The target is a SPOR domain-containing protein from Paracoccaceae.

Target sequence: MQIGIFSVEANANRAVDTLKKAGVTASARKETTQGKTWWSVTATGPAPRDALLAKVKGLGFTDAYLIR

Starting antibody Fv, numbered sequentially along each chain: VH: EVQLVESGGGLVQPGGSLRLSCAASGFTISSYDMHWVRQATGKGLEWVSGIDTDGYRQYPDSVKGRFTISRENAKNSLYLQMNSLRAGDTAVYYCARLTPPGYDGAREMAVWGQGTTVTVSS VL: DIQMTQSPSTLSASVGDRVTITCRASQSVLENLAWYQQKPGKAPKLLIYKIDNLHSGVPSRFSGSGSGTEFTLTISSLQPDDFATYYCKQKFGGITFGQGTKVEIK

Structure prediction before any mutation:
């Protein structure tokens, strides 16, 4: 599950911390695409994925979506 | 050519109901996040509903329980069912299509209709 | 809900002026800040997303900056087409717009 993409590492770390405090397993990964650096925050969890998505969006991550 | 056309606005009494429609052309409505935003005359913008590509629906507290967003893929149309209408719901209602996510994952309202006017007269 | 407060509410400016509009969030919105332009009788237009990224077709005289709770829209040299109302919008913890800043001809 993609939570968000951040241009600043500190903002990605804040997102991970927010998710962890709510009991959601999350991590940030540094990525480089076409010379631009960004931090991808993803969350994982057991099924059901729809319930996890709703929880994540309820925490304020409005752009979160399921990865296919 | 991408277009959104709202319809279904009109005059309604307090406590009444109204269904707004937004016809999409030039794209498949189920492939994009879709939102409704309203604006009272001389006032600012207020978000009132969204539905994402996963079917997740969102509402602010001001309309939650009274408004329902939906889409009908066969008609390529978005709807806003408005119940228990109040004078404060009087506004122009816009539908909007959000951008698809890029590298930054942002989704913002880049395509808008011209709006449809709802008047709730006490 | 996160409240978004814009300042000033109205400003008068001349063509060629540098214009600065400030948006303050009641709590951190991380990077989820956008700017919209609206002219009377028209739907809003997206200008800037994720603080400082120009939407396609937006003139380079527009720029955004800020972080966390404080954000700025700048028009480096005001043009006749730029007289409009500007809204900031956050997308963390719901979706809320600022109250708007009207930019008028002096």
């Amino acid at each position: 599950m993609q939570i968000g993409i951040f241009s600043v590492e500190a903002n990605a770390n804040r997102a991970v911390d927010t998710l962890k405090k709510a009991g959601v397993t999350a991590s940030a990964r540094k990525e480089t695409t076409q010379g631009k650096t960004w931090w991808s925050v993803t969350a994982t969890g057991p099924a059901p994925r729809d319930a996890l998505l709703a929880k994540v969006k309820g925490l304020g991550f409005t752009d979160a979506y399921l990865i296919r | 050519e991408v277009q959104l056309v709202e319809s279904g606005g009109g005059l309604v009494q307090p406590g009444g109901s109204l269904r707004l429609s937004c016809a999409a052309s030039g794209f498949t409505i189920s492939s994009y996040d879709m939102h409704w935003v309203r604006q009272a005359t001389g006032k600012g913008l207020e978000w009132v509903s969204g539905i994402d590509t996963d079917g997740y629906r969102q509402y602010p507290d001001s309309v939650k329980g009274r408004f329902t967003i939906s889409r009908e893929n066969a008609k390529n149309s978005l709807y806003l069912q408005m119940n228990s209408l109040r004078a404060g719901d009087t506004a122009v209602y816009y539908c909007a299509r959000l951008t698809p996510p890029g590298y930054d994952g942002a989704r913002e309202m880049a395509v808008w209709g011209q709006g449809t006017t709802v008047t709730v007269s006490s | 809900d996160i409240q978004m407060t814009q300042s000033p509410s109205t400003l008068s400016a001349s063509v060629g002026d540098r214009v600065t509009i400030t948006c303050r969030a009641s709590q951190s919105v991380l990077e989820n800040l956008a700017w919209y332009q609206q002219k009377p009788g028209k739907a809003p237009k997206l200008l800037i997303y994720k603080i400082d990224n120009l939407h396609s077709g937006v003139p380079s005289r527009f720029s955004g900056s800020g972080s966390g709770t404080e954000f700025t829209l700048t028009i480096s040299s005001l043009q006749p087409d730029d007289f409009a109302t500007y809204y900031c919008k956050q997308k963390f913890g719901g979706i809320t717009f600022g109250q708007g800043t009207k930019v008028e001809i002096k």

All structures and binding outcomes here come from computation rather than measurement.

Q: How does light-chain p.Gly94Ile compare with the starting design?

A: It ranks higher and becomes the baseline. In CDR-L3, Gly94 grazes target Thr62, while Ile94 has no lasting contact, so any benefit seems indirect. Heavy-chain Asp54 gains a salt bridge to target Lys57 and light-chain Leu30 settles against target Asn11, although light-chain Lys91 lets go of target Thr62.

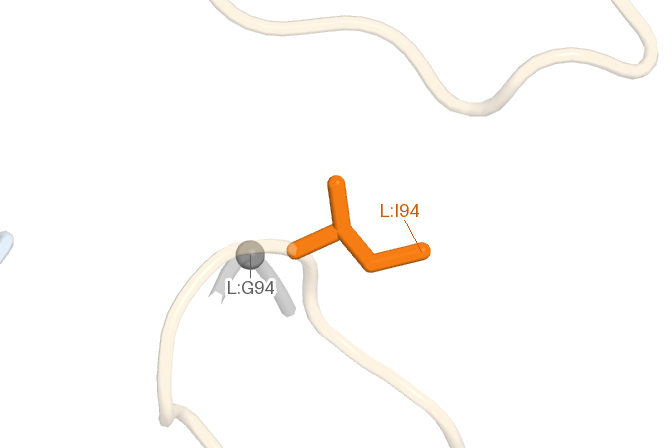
Light-chain p.Gly94Ile, with no target residue near enough to draw; close-ups show old side chains in gray, new ones in orange and target residues in blue. In every panel, a dashed line is a polar contact in that particular model; the discussion ignores those that don't recur across predictions.

Q: What happens with heavy-chain p.Asp54Glu, p.Gln58Phe and p.Tyr103Pro plus light-chain p.Gly93Ser?

A: The mutant comes out far behind in the prediction. In the baseline, heavy-chain Asp54 pairs with target Lys57, heavy-chain Tyr103 leans on target Trp38, and light-chain Gly93 shares a backbone hydrogen bond with target Gly60. The mutant cannot be placed reliably, so the fate of these contacts is unknown.

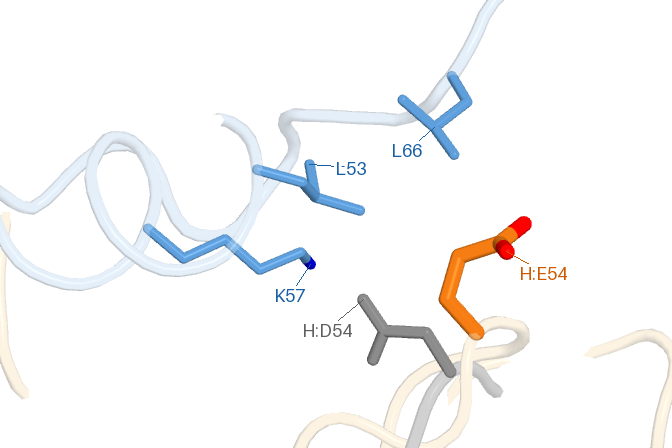
Heavy-chain p.Asp54Glu with target Leu53, Lys57 and Leu66.

Q: How do heavy-chain p.Tyr56Leu, p.Pro101Asn and p.Asp104Ile fare with light-chain p.Glu31Met?

A: Together they rank far lower, and the modelled arrangement is uncertain. Light-chain Glu31, in CDR-L1, hydrogen-bonds to target Ser7, Val8 and Asn11, a role methionine is ill suited to fill. Heavy-chain position 56 also loses the ring that rests on target Lys57, and no mutation can be singled out.

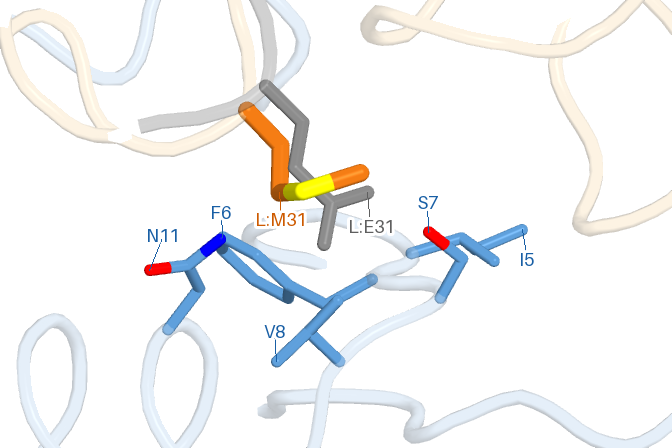
Light-chain p.Glu31Met with target Phe6, Ser7, Val8 and Asn11.

Q: What does light-chain p.Asn32Tyr do?

A: It comes out far ahead in the prediction and joins the baseline. Asn32 in CDR-L1 has no stable partner, whereas Tyr32 lies against target Phe6 and Phe61. Covering this aromatic patch with another ring probably explains the gain. Heavy-chain Tyr56 also picks up a hydrogen bond to the target's Gly58 backbone.

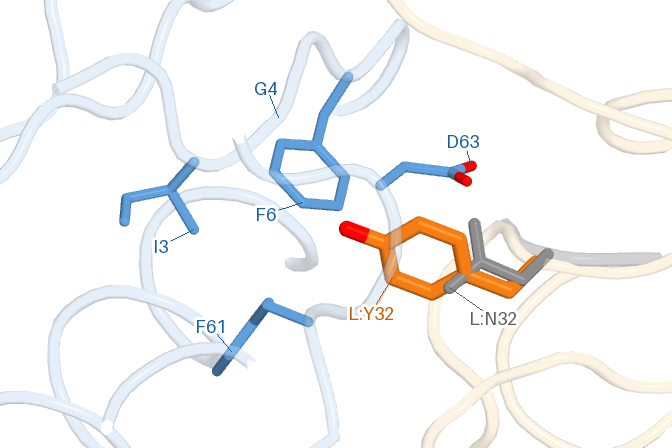
Light-chain p.Asn32Tyr with target Phe6, Phe61 and Asp63.

Q: Where does a mutant with heavy-chain p.Gln58Arg and p.Ala106Ser plus light-chain p.Glu31Asp and p.Tyr32Asn rank?

A: Far lower than the baseline. Heavy-chain Arg58 reaches target Thr62, but light-chain Asn32 gives up the aromatic packing, and the shorter light-chain Asp31 keeps only part of glutamate's hold on target Ser7. Heavy-chain Arg107 loses its salt bridge to target Asp63. Given the previous mutant, removing the tyrosine likely contributes.

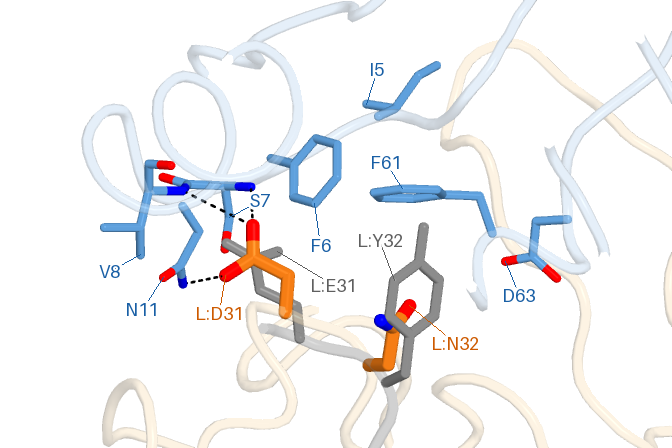
Light-chain p.Glu31Asp and p.Tyr32Asn with target Phe6, Ser7, Asn11 and Phe61.

Q: What is the effect of light-chain p.Ser28Val?

A: The ranking is about level, so the baseline stays. At this CDR-L1 position, valine rests against target Arg14, which serine only brushes. Heavy-chain Tyr56 meanwhile loses its hydrogen bond to target Gly58, so small effects may cancel.

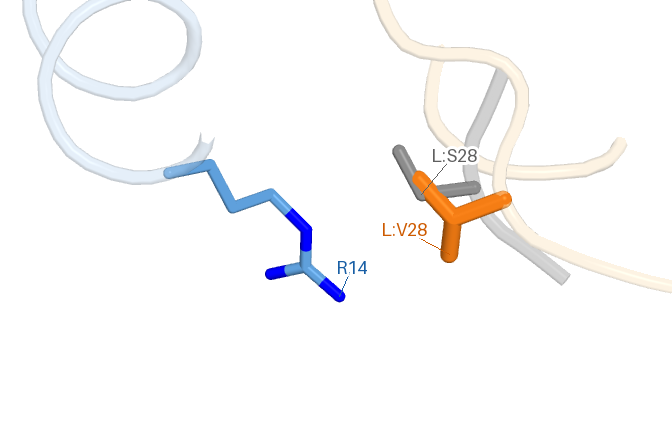
Light-chain p.Ser28Val with target Arg14.

Q: How does light-chain p.Leu30Gln fare?

A: The prediction puts it far behind. Leu30 in CDR-L1 nestles against target Phe6, Arg14 and Phe61, while glutamine merely skims them. A polar amide appears to suit this largely nonpolar surface poorly. The salt bridge from heavy-chain Asp54 to target Lys57 also disappears.

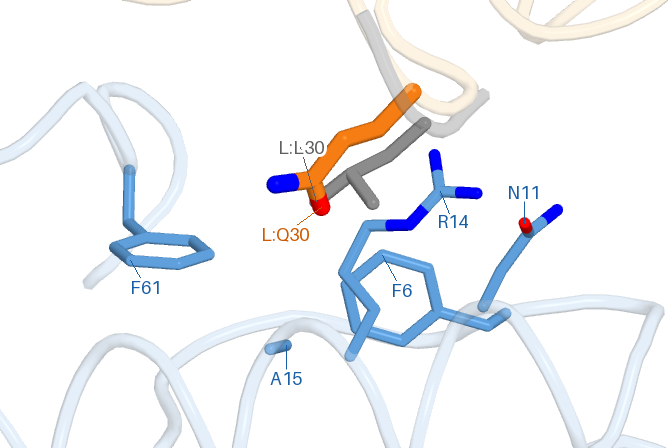
Light-chain p.Leu30Gln with target Phe6, Arg14 and Phe61.

Q: What follows from heavy-chain p.Asp54Tyr and p.Tyr103Ile with light-chain p.Tyr32Asn and p.Gly93Lys?

A: This mutant ranks far lower. Heavy-chain position 54, in CDR-H2, trades its salt bridge for contact with target Leu53, Tyr65 and Leu66, and light-chain Lys93 adds packing against target Leu59 and Gly60. These additions apparently cannot offset the losses, which include the light-chain Tyr32 ring and the salt bridge between heavy-chain Arg107 and target Asp63.

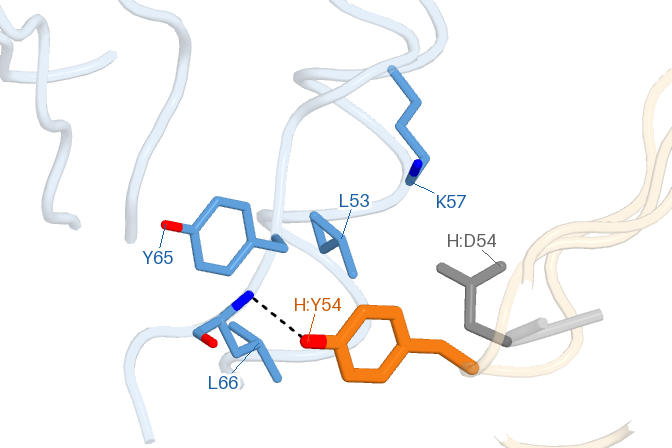
Heavy-chain p.Asp54Tyr with target Leu53, Lys57, Tyr65 and Leu66.

Q: What about heavy-chain p.Gln58Arg and p.Tyr103Val with light-chain p.Ser28Val and p.Asp52Thr?

A: The mutant comes out ahead in the prediction, and all four mutations enter the baseline. Heavy-chain Arg58, in CDR-H2, fits against target Thr62 more closely than glutamine does, despite nearing the like charge of target Lys57. Heavy-chain Val103 and light-chain Val28 remain marginal, and light-chain Thr52 stays out of steady contact. Light-chain Tyr32 now reaches target Asp63, and the light-chain Lys91 backbone again hydrogen-bonds to target Thr62. The credit cannot be divided among the mutations.

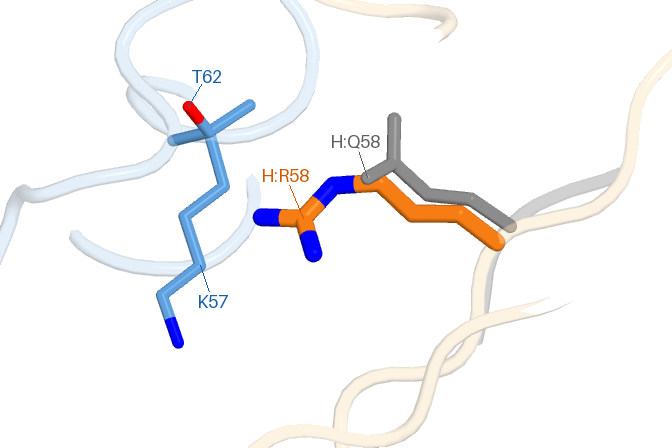
Heavy-chain p.Gln58Arg with target Lys57 and Thr62.

Q: How do heavy-chain p.Asp54Glu, p.Tyr56Ser and p.Asp104Glu perform alongside light-chain p.Phe92Trp?

A: They rank far lower. Heavy-chain Glu54 loses the salt bridge to target Lys57 and sits near the similarly charged target Asp50. Heavy-chain Ser56 lacks tyrosine's contacts with target Ala54, Lys57 and Gly58. Light-chain Trp92 covers target Gly60 and Phe61 as phenylalanine does, which suggests that the damage lies mainly in CDR-H2.

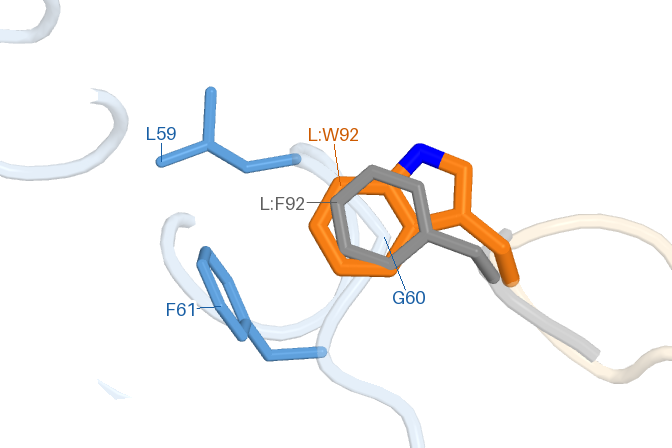
Light-chain p.Phe92Trp with target Leu59, Gly60 and Phe61.

Q: Where does light-chain p.Glu31Val land?

A: Far behind in the prediction. Valine still touches target Phe6 but loses glutamate's hydrogen bonds to target Ser7, Val8 and Asn11, and light-chain Tyr32 slips off target Phe6. This part of the target seems to need a hydrogen-bond acceptor, which a hydrocarbon side chain lacks.

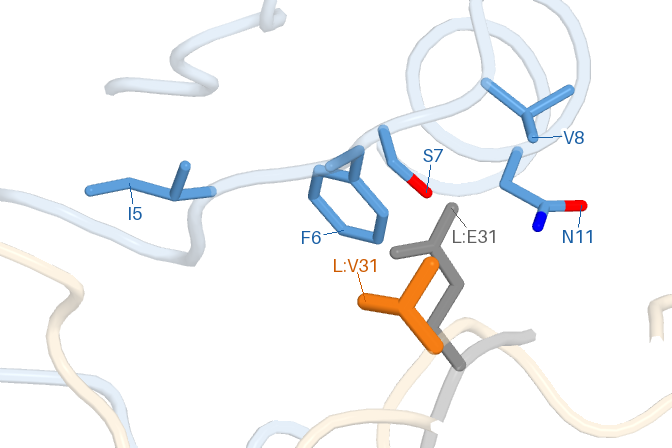
Light-chain p.Glu31Val with target Phe6, Ser7, Val8 and Asn11.

Q: How does light-chain p.Glu31Leu compare?

A: It too ranks far lower, and no dependable model of the complex emerges. Leucine is longer than valine but equally unable to replace glutamate's hydrogen bonds, supporting the idea that polar contacts matter here.

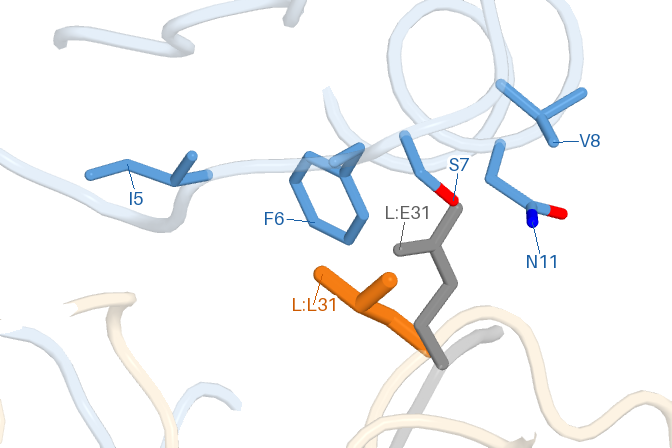
Light-chain p.Glu31Leu overlaid on the baseline's pose, with target Phe6, Ser7, Val8 and Asn11.

Q: What does heavy-chain p.Asp104Ser do?

A: It roughly ties with the baseline and is not kept. Both residues, in CDR-H3, only graze target Ile5. Heavy-chain Arg107 loses its salt bridge to target Asp63, so that loss alone probably does not explain the earlier large drops.

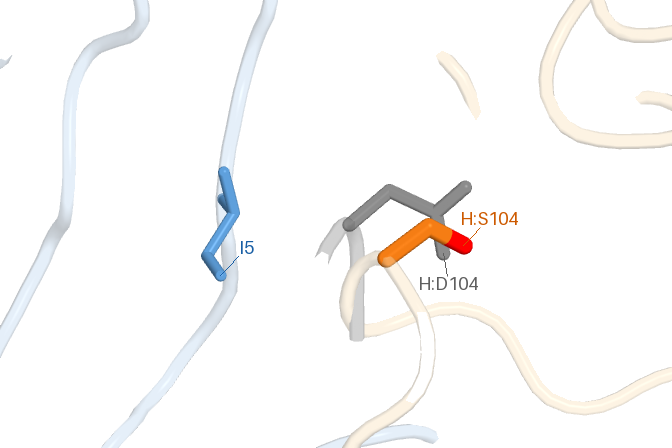
Heavy-chain p.Asp104Ser with target Ile5.

Q: What is the result of heavy-chain p.Ala106Leu?

A: The mutant ranks lower. Ala106 in CDR-H3 lightly touches target Asp63, while leucine finds no regular partner. Neighbouring heavy-chain Arg107 loses its hydrogen bond to the target's Thr62 backbone, perhaps because the added bulk shifts the loop.

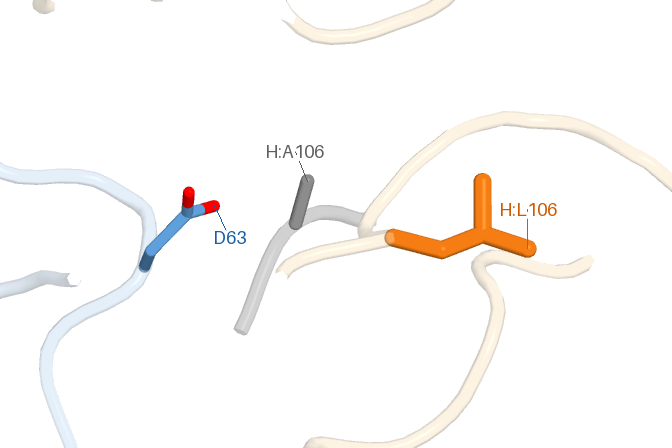
Heavy-chain p.Ala106Leu with target Asp63.

Q: How do heavy-chain p.Asp54Asn, p.Tyr56Ile and p.Asp104Asn fare with light-chain p.Leu30Val?

A: The combination comes out far behind in the prediction. Neutral heavy-chain Asn54 cannot form the salt bridge to target Lys57, and heavy-chain Ile56 keeps tyrosine's packing without its hydrogen bond. The smaller light-chain Val30 retains target Phe6 but loses target Asn11, Arg14 and Ala15. Any of these losses could contribute.

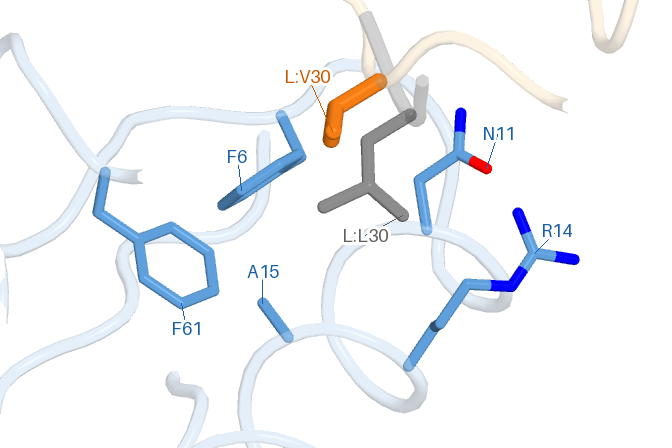
Light-chain p.Leu30Val with target Phe6, Asn11, Arg14 and Ala15.

Q: What happens with light-chain p.Val28Ile?

A: The ranking is essentially unchanged, and valine stays. Isoleucine makes fuller contact with target Arg14, but packing at this position again seems to add little.

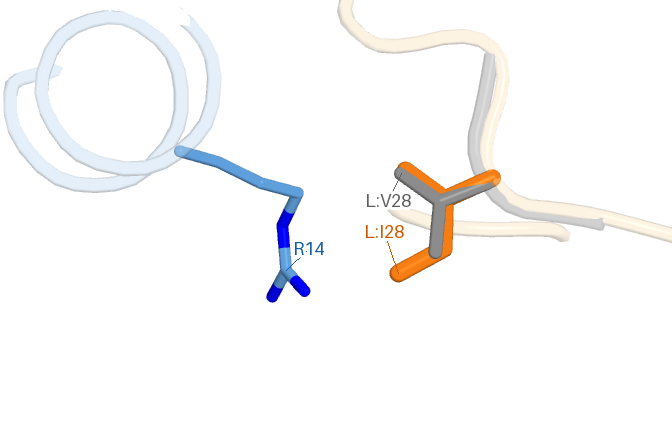
Light-chain p.Val28Ile with target Arg14.

Q: Where does heavy-chain p.Asp54Gly rank when combined with light-chain p.Val28Ile, p.Leu30Gly and p.Lys50Asn?

A: Far lower, with no trustworthy placement on the target. The glycines remove the charge of heavy-chain Asp54 and the packing of light-chain Leu30. Asparagine may also be too short to reach the target's Ile5 backbone, to which light-chain Lys50 in CDR-L2 hydrogen-bonds. These effects cannot be separated.

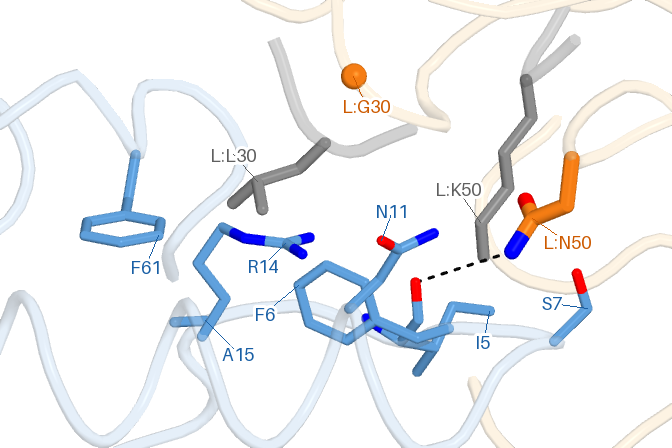
Light-chain p.Leu30Gly and p.Lys50Asn with target Ile5, Phe6, Asn11 and Arg14.

The best design ranks far higher than the start. It carries heavy-chain p.Gln58Arg and p.Tyr103Val with light-chain p.Ser28Val, p.Asn32Tyr, p.Asp52Thr and p.Gly94Ile.

Final sequence: VH: EVQLVESGGGLVQPGGSLRLSCAASGFTISSYDMHWVRQATGKGLEWVSGIDTDGYRRYPDSVKGRFTISRENAKNSLYLQMNSLRAGDTAVYYCARLTPPGVDGAREMAVWGQGTTVTVSS VL: DIQMTQSPSTLSASVGDRVTITCRASQVVLEYLAWYQQKPGKAPKLLIYKITNLHSGVPSRFSGSGSGTEFTLTISSLQPDDFATYYCKQKFGIITFGQGTKVEIK

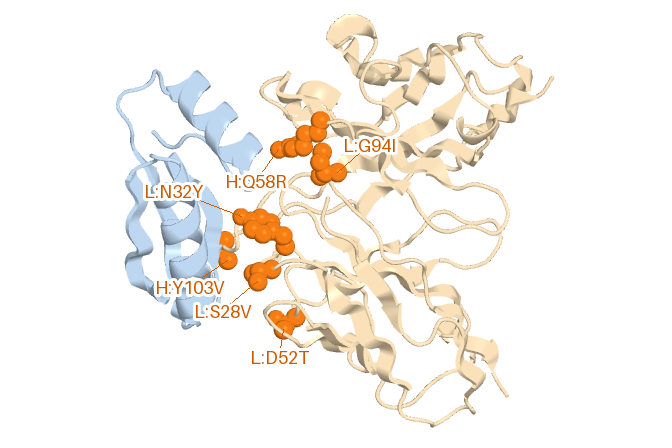
The final complex, with the target pale blue, the binder pale orange and side chains that differ from the start as orange spheres.

The predictions most clearly favor light-chain Leu30, Glu31 and Tyr32: a nonpolar side chain against target Phe6 and Arg14, a long hydrogen-bond acceptor for target Ser7, Val8 and Asn11, and an aromatic ring over target Phe6 and Phe61.

They also appear to favor acidic heavy-chain Asp52 and Asp54 and aromatic heavy-chain Tyr56 around target Lys57, though no mutant isolates these. Basic heavy-chain Arg107 and light-chain Lys91 meet target Asp63, light-chain Phe92 and Gly93 hold the loop at target Gly60, and light-chain Lys50 reaches the target's Ile5 backbone. Isoleucine is preferred to glycine at light-chain position 94, apparently indirectly.

The predictions argue against nonpolar residues at light-chain position 31, glutamine and possibly smaller residues at light-chain position 30, losing the ring at light-chain position 32, and leucine's bulk at heavy-chain position 106. Extra packing at light-chain position 28 brings no evident gain in predicted binding.